# Mutations in a nanobody designed against SepF

The target was the cell division protein SepF from Corynebacterium glutamicum.

Target sequence: MSYQSTIVPVELHSFEDAQVIGGAFRDGDAVVFDMSLLSREEARRIVDFAAGLCFALRGKMQKIDSVTFAVVPELSNISTSELERAARIR

Starting nanobody, numbered sequentially along the chain: QVQLQESGGGLVQAGGSLRLSCAASGSFSSLIQAGWYRQAPGKEREQVAGITRKGRTNYADSVKGRFTISRDNDTVYLQMNSLKPEDTAVYYCAAVIIGPSPYGSAPRYWGQGTQVTVSS

Here is the predicted structure of the unmutated complex.
């Protein structure tokens, strides 16, 4: 069975949804998260959480656009194009 | 301290098979990222296969259909079938492992590498 790159798209409705990002990333998935429904303050808190997650579990954060970011495990082979497609599909 | 140990490399004729193993040893709680990489002389190291905690896999286009990555708890395998001379390289296991320390980022480990040589 061929592997497909695992990218979990997440639409955030509150800071409490940060745990969805954390769970998927701990499982080894890349996560693309949409903050368009969050206040500016909540979005900043999510980005800080994601940065801490990348530090703790060894990954990289990428900005897709002003309201959409991704966290990618260091050992994942996922292109920027794949992340951009996942962000649009949600 | 965690160590990754590769085994299973060697010399094989084209069309043959090899199975690489990567065993993680030491004090740790879980292996959260893992993959196999290779580096041929004069080339950059490239990922050939990766596997997530839940067992989802990815492959470089050059090995799809011929190589299979798998894991059994803390051991990661690479089954290499239909080997070609261009697969000749040093193969490295890499893993990100949650260790016993509650501080700092999860460390990444590389194995020492195992030579795979495919004769024509």
């Amino acid at each position: 069975m061929s592997y497909q790159s695992t990218i979990v798209p997440v639409e955030l409705h509150s800071f409490e949804d940060a745990q969805v990002i954390g769970g998927a990333f701990r499982d080894g998935d890349a996560v693309v998260f949409d903050m368009s429904l969050l206040s500016r303050e909540e979005a900043r808190r999510i980005v800080d959480f994601a940065a801490g997650l990348c530090f703790a579990l060894r990954g990289k954060m990428q900005k897709i656009d002003s309201v959409t970011f991704a966290v990618v495990p260091e050992l994942s082979n996922i292109s920027t194009s794949e992340l951009e497609r996942a962000a649009r599909i949600r | 301290q965690v160590q990754l140990q590769e085994s299973g490399g060697g010399l094989v004729q084209a069309g043959g098979s090899l199975r690489l193993s990567c065993a993680a040893s030491g004090s740790f709680s879980s292996l959260i990222q893992a993959g196999w990489y290779r580096q041929a002389p004069g080339k950059e190291r490239e990922q050939v296969a990766g596997i997530t905690r839940k067992g989802r896999t990815n492959y470089a286009d050059s090995v799809k259909g011929r190589f299979t990555i798998s894991r059994d708890n803390d051991t990661v395998y690479l089954q290499m079938n239909s080997l070609k001379p261009e697969d000749t390289a040093v193969y490295y296991c890499a893993a990100v492992i949650i260790g016993p320390s509650p501080y700092g980022s999860a460390p990444r480990y590389w194995g020492q590498g195992t030579q795979v040589t495919v004769s024509s």

Binding was never measured; every structure and outcome described here is a computed prediction.

1. With Y59W+R108Y, the design ranked worse than the starting nanobody, which remained the reference. Binder Arg108, in CDR3, had lain against target Arg58, Glu74 and Leu75, forming a salt bridge with Glu74 while close to the like charge of Arg58. Binder Tyr59, in CDR2, had only grazed target Tyr3. The variant could not be placed reliably on SepF, so the effects of the two aromatic replacements could not be separated.

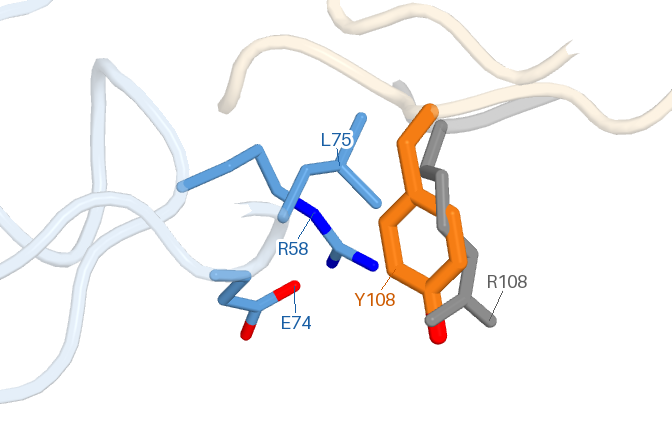
R108Y beside target Arg58, Glu74 and Leu75, with the old side chain in gray, the new one in orange and target residues in blue. These views use one predicted model apiece and draw its polar contacts as dashes; the description keeps to bonds found in a majority of the models.

2. F28L+R108S ranked about level with the reference and was not adopted. Binder position 28, in CDR1, made no lasting contact as either phenylalanine or leucine. Binder Ser108 still touched target Arg58, but gave up the contacts with Glu74 and Leu75. Removing the arginine eliminated a salt bridge and a likely repulsion together, and the two effects may have roughly cancelled.

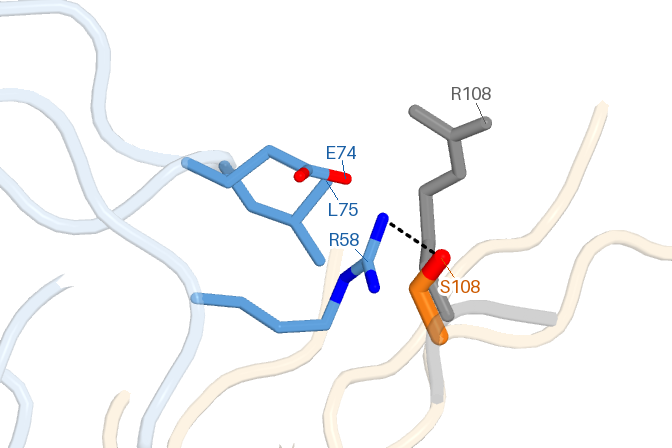
R108S beside target Arg58, Glu74 and Leu75.

3. The pair R53D+A94I ranked worse. Binder Arg53, in CDR2, had rested on target Asp27, their backbones hydrogen bonded, and binder Ala94, at the base of CDR3, had met target Leu75. No dependable complex emerged for the variant. Aspartate might have suited nearby target Arg26 but repelled Asp27, while the branched isoleucine may have crowded Leu75.

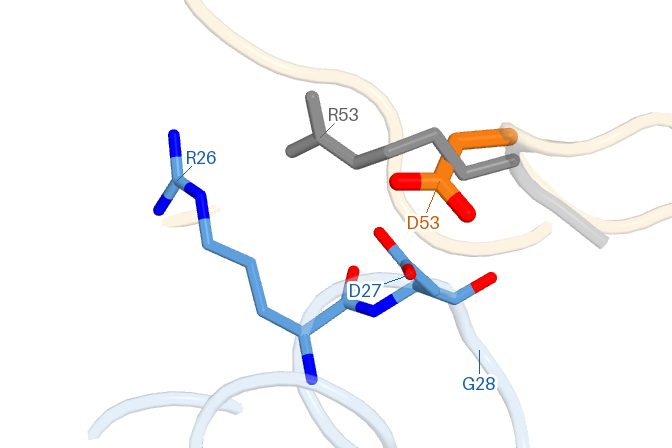
R53D overlaid on the earlier complex near target Arg26, Asp27 and Gly28.

4. Three CDR3 mutations, S101N+S105T+P107A, gave a design that ranked worse. In the reference, binder Ser105 lay against target Phe55 and Ala56, Pro107 just reached target Arg58, and Ser101 had no regular partner. The variant's position on the target was uncertain, and these modest contacts did not explain the decline.

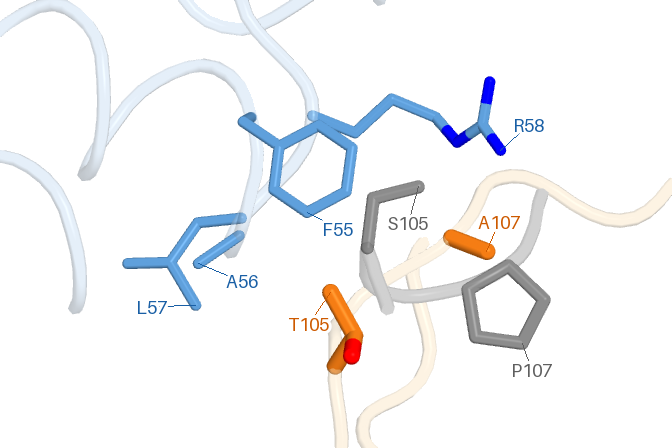
S105T+P107A overlaid on the earlier complex near target Phe55, Ala56, Leu57 and Arg58.

5. G104D+S105T+R108S left the ranking essentially unchanged, and the reference stood. Binder Thr105 hydrogen bonded to the backbone of target Phe55 and leaned on Arg58, whereas the serine had lain against Phe55 and Ala56. Binder position 104 remained marginal, with the aspartate only brushing Ala56. Ser108 again kept contact with target Arg58 and lost the bridge to Glu74. Threonine could evidently be accommodated at 105, although this combination brought no net gain.

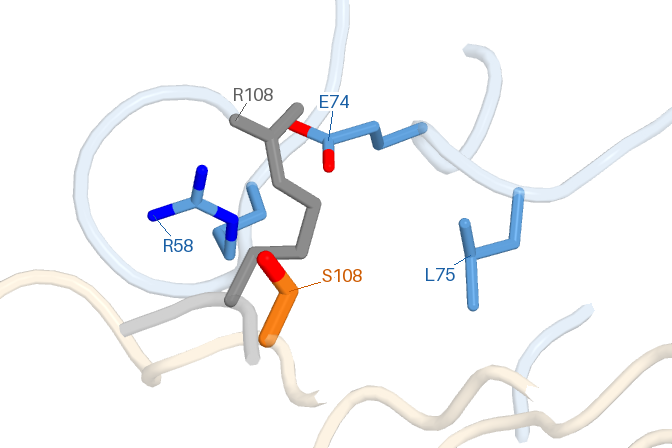
R108S with target Arg58, Glu74 and Leu75.

6. The design carrying Q33T+A95P+R108N ranked worse. Binder Gln33, in CDR1, had hydrogen bonded to the backbone of target Leu57, Arg58, Glu74 and Leu75 and lain against Pro73 and Leu75. The shorter threonine probably could not span this site. Proline at binder position 95, where alanine had skimmed Leu75, could also have disturbed the strand leading into CDR3, and Asn108 lacked the charge for the bridge to Glu74. Without a reliable complex, these explanations remained conjecture.

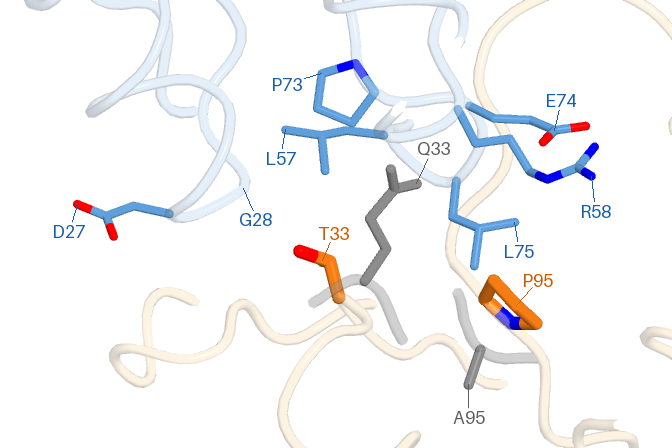
Q33T+A95P overlaid on the earlier complex near target Leu57, Arg58, Pro73, Glu74 and Leu75.

7. T52S+A106G also ranked worse. Binder Thr52, in CDR2, had covered target Gly28. Binder Ala106, in CDR3, had rested on target Leu57 while its backbone hydrogen bonded to Ala56 and Arg58. Each mutation removed a methyl group, and no clear binding arrangement was predicted. The loss of close packing, or the extra flexibility of glycine in a hydrogen-bonded stretch, may have been responsible.

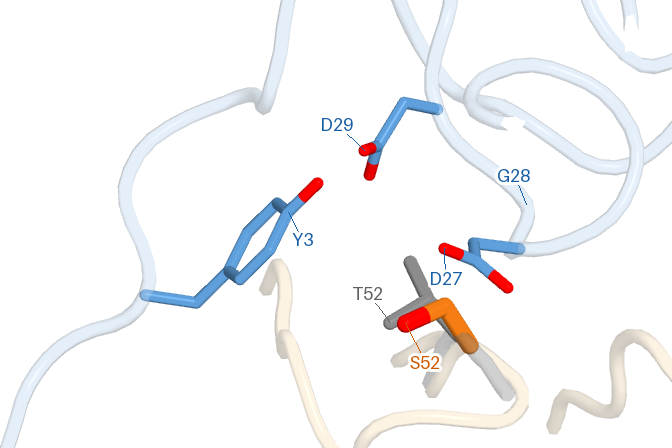
T52S overlaid on the earlier complex near target Tyr3, Asp27, Gly28 and Asp29.

8. Introducing G55D+P107S made the design rank worse. Binder Gly55, in CDR2, had made no persistent contact, and Pro107 had sat at the fringe of target Arg58. The variant found no well-defined position on SepF, a result that the original contacts did not account for.

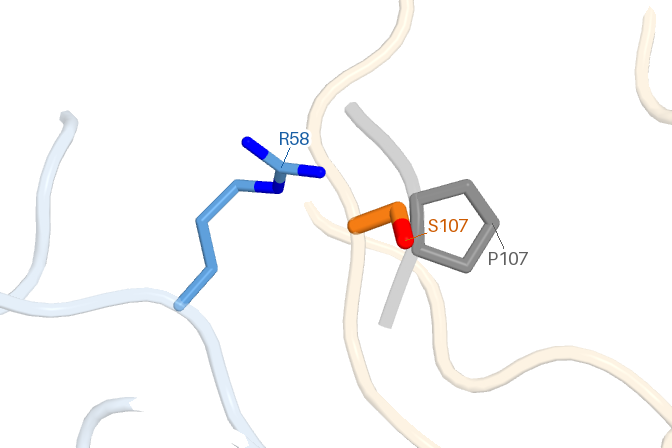
P107S overlaid on the earlier complex near target Arg58.

9. A95Y+A106Y+P107N ranked worse than the reference. Binder Ala95 and Pro107 had been peripheral to target Leu75 and Arg58, respectively, but Ala106 had sat directly against Leu57. A tyrosine ring there may have pushed the loop too far away to hydrogen bond with the target backbone. The modelled placement was unreliable, however, and either accompanying mutation could have contributed.

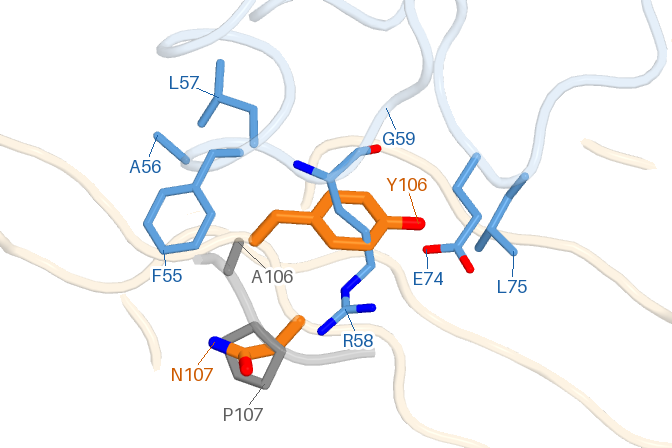
A106Y+P107N overlaid on the earlier complex near target Ala56, Leu57, Arg58 and Leu75.

10. For T52K+A94Y, the ranking was again worse. Both mutations put large side chains where compact ones had met the target, binder Thr52 at Gly28 and binder Ala94 at Leu75. No credible complex resulted. Together with design 3, this suggested limited room at position 94, although neither replacement there was tested alone.

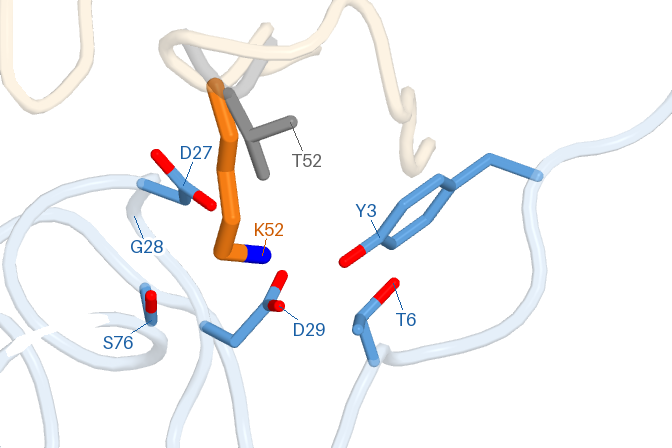
T52K overlaid on the earlier complex near target Asp27, Gly28 and Asp29.

11. The design with G104D+P107A ranked better and became the reference. Binder Asp104 had no consistent contact, where glycine had brushed target Phe55 and Ala56, and Ala107 stayed as marginal to Arg58 as the proline had been. Binder Gln33 lost its hydrogen bond to the backbone of target Glu74, and binder Ala106 lost its bond to Arg58. The contacts thus did not explain the gain, which may have reflected a change in the conformational preferences of CDR3.

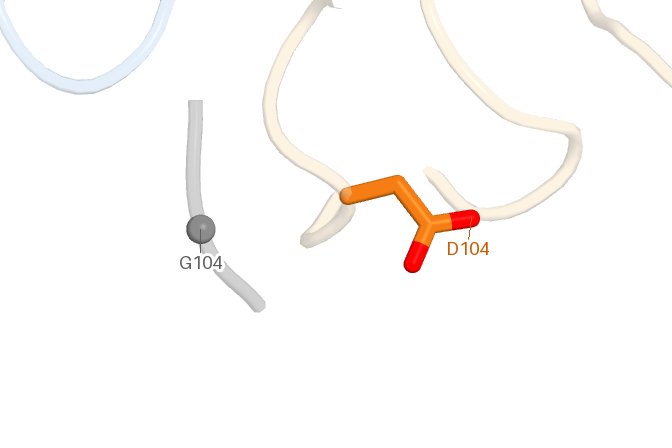
G104D with the earlier binder overlaid on the variant's complex, and no target residue near enough to show.

12. Against this reference, R53I+K54R ranked far worse. Binder Arg53 had by now added a salt bridge to its backbone hydrogen bond with target Asp27, and binder Lys54 lay against the same residue. The variant could not be positioned with confidence. Since arginine preserved the charge at 54, placing hydrophobic isoleucine beside the acidic Asp27 seemed the likelier cause.

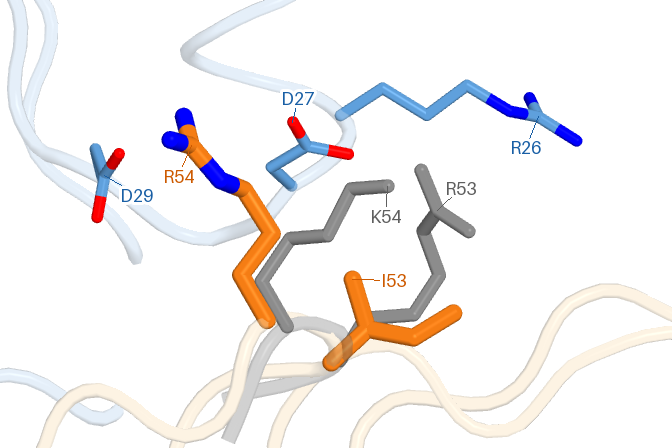
R53I+K54R beside target Arg26, Asp27 and Asp29.

13. D104G+R108E produced a design that ranked far worse, with no dependable fit to SepF. The first mutation restored glycine at a binder position that had no regular contact. The second reversed the charge of binder Arg108, which had bridged to target Glu74. Glutamate might have complemented target Arg58 but repelled Glu74, though the reversion at 104 could equally have mattered.

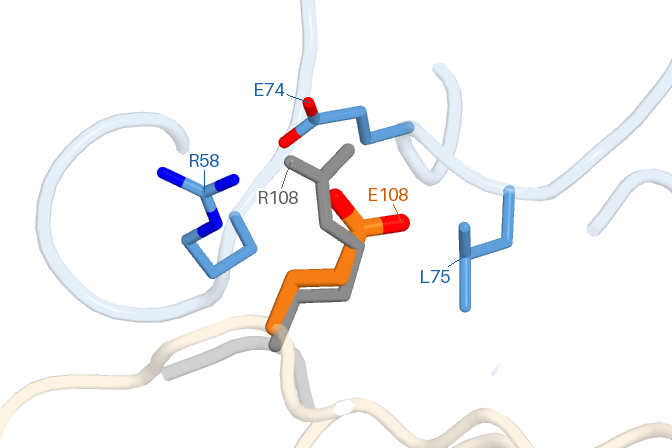
R108E beside target Arg58, Glu74 and Leu75.

14. With R53N+R108Y, the design ranked far worse. Both binder arginines had formed salt bridges, Arg53 with target Asp27 and Arg108 with target Glu74, and neither neutral replacement could do so. No trustworthy complex was obtained. Because serine had been tolerated at 108, the loss of charge there seemed an insufficient explanation, leaving the bulk of tyrosine or the change at 53 as candidates.

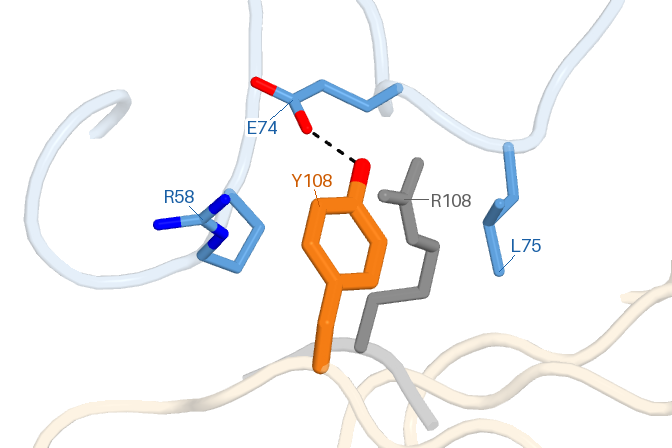
R108Y with target Arg58, Glu74 and Leu75.

15. The CDR1 pair I32H+A34F ranked far worse. Binder Ile32 had lightly touched target Arg26, Asp27, Gly28 and Leu57, and binder Ala34 had just reached Leu75. The variant's placement was unresolved. Histidine may have been a poor partner for the nonpolar Leu57, or phenylalanine too large for a position that usually points into the nanobody core.

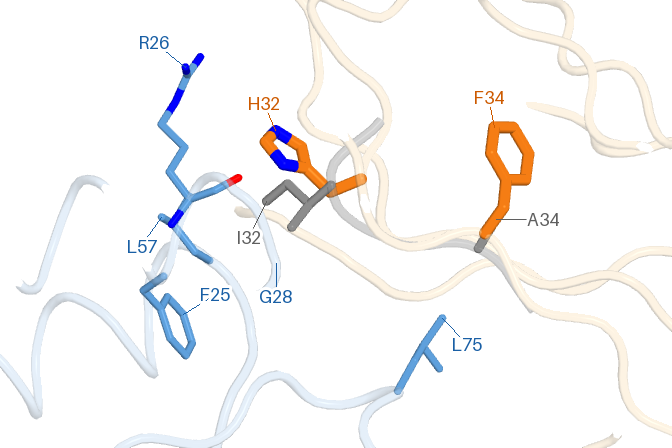
I32H+A34F overlaid on the earlier complex near target Phe25, Arg26, Gly28, Leu57 and Leu75.

16. S30G+S105T ranked better, and both mutations were carried into a new reference. In CDR1, binder Gly30 came just within reach of target Arg26, whereas the serine had made no lasting contact. Binder Thr105 rested on target Ala56 as the serine had, and binder Ile98 lost its packing against target Leu57. These small shifts offered no clear reason for the improvement, and neither mutation could be credited alone.

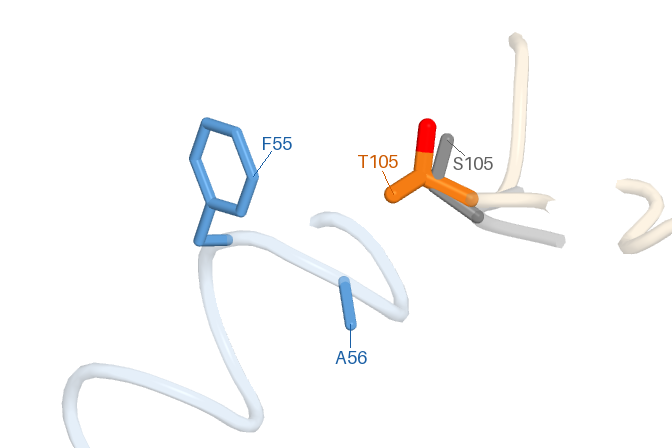
S105T beside target Phe55 and Ala56.

17. Adding G55S+G99L+S101N gave a design that ranked far worse and had no well-supported position on the target. Binder Gly55 had only skimmed target Gln4, while Gly99 and Ser101 in CDR3 had no regular contacts. An indirect effect on loop shape was therefore plausible. S101N had also been present in design 4, which made it a suspect without isolating it.

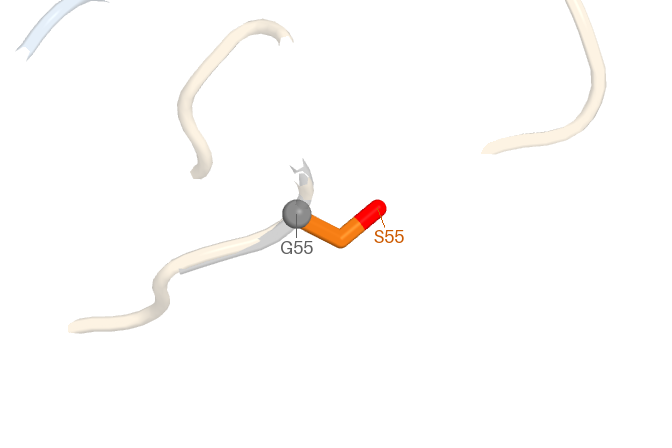
G55S overlaid on the earlier complex, with no target residue near enough to show.

18. The combination G55D+G99L+R108S ranked better and became the reference. Binder Ser108 hydrogen bonded to target Arg58 and Glu74, replacing the arginine's salt bridge and its like-charge encounter. A small, neutral hydroxyl can serve both charged neighbors and repel neither. Binder Gln33 regained its bond to the backbone of target Glu74, framework Tyr37 bonded to the backbone of target Leu75, and framework Gln47 met target Asn77. Binder Asp55 and Leu99 made no steady contacts, but R108S had brought no gain in designs 2 and 5, so its benefit probably depended on the surrounding sequence.

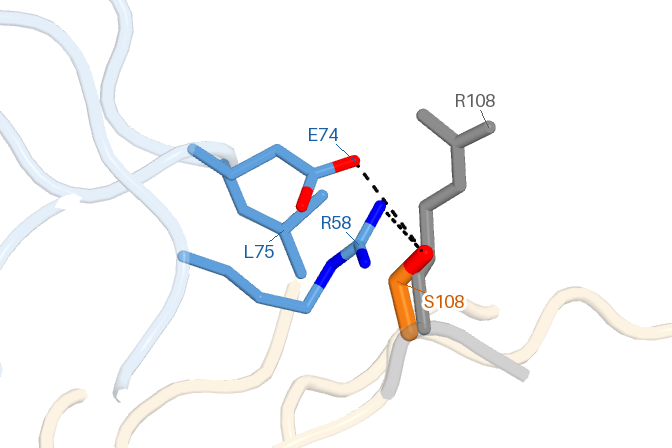
R108S next to target Arg58, Glu74 and Leu75.

19. T52R+R53Q ranked far worse. Binder Arg52 kept the threonine's contact with target Gly28 and added packing against Thr6, a hydrogen bond to the Ser5 backbone and a salt bridge with Asp29. Binder Arg56 and Asn58 also gained contacts. Binder Gln53 retained the packing and backbone bond with target Asp27 and no longer opposed the charge of Arg26, but it lost the salt bridge. Binder Lys54 came away from Asp27, and Gln33 lost its bond to Glu74. The new contacts apparently did not compensate for these losses.

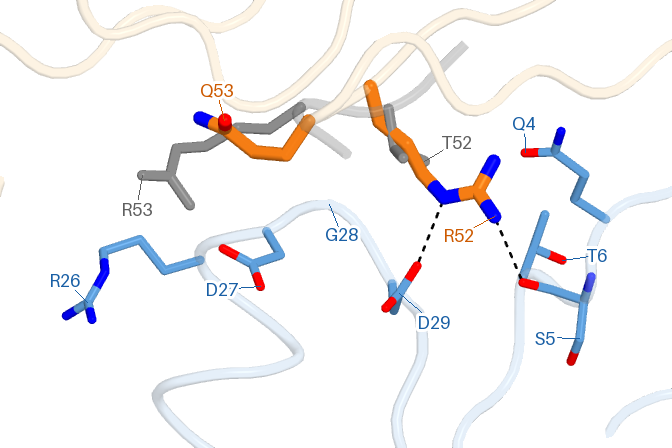
T52R+R53Q beside target Ser5, Thr6, Arg26, Asp27, Gly28 and Asp29.

The best overall was design 18, which carried S30G+G55D+G99L+G104D+S105T+P107A+R108S. It ranked far better than the starting nanobody, although its interface was predicted with only moderate confidence.

Final sequence: QVQLQESGGGLVQAGGSLRLSCAASGSFSGLIQAGWYRQAPGKEREQVAGITRKDRTNYADSVKGRFTISRDNDTVYLQMNSLKPEDTAVYYCAAVIILPSPYDTAASYWGQGTQVTVSS

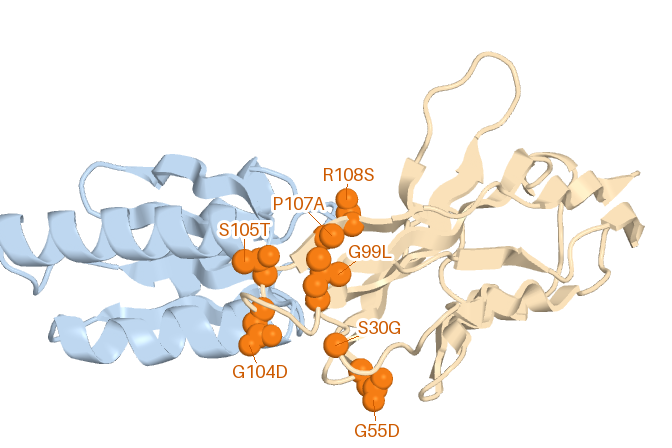
The final complex, with SepF in pale blue, the nanobody in pale orange and side chains that differ from the start as orange spheres.

The predictions favored a binder that enclosed target Leu75 with compact nonpolar side chains, Ala94 and Val96, and hydrogen bonded to its backbone through Gln33, Tyr37 and Gln47. Target Leu57 was met by binder Ile32, Ile98 and Ala106, with Thr105 and the Ala106 backbone engaging target Ala56. The acidic target residues Asp27 and Asp29 were matched by basic binder residues, Arg53, Lys54 and Arg56, while Thr52 covered target Gly28. Between target Arg58 and Glu74, the best design placed a small neutral serine at 108.

The predictions disfavored designs that replaced binder Arg53 or Thr52, shortened Gln33, enlarged Ala94, changed the size of Ala106, or put tyrosine or glutamate at 108. Every mutation was tested in combination, so these preferences remained inferences.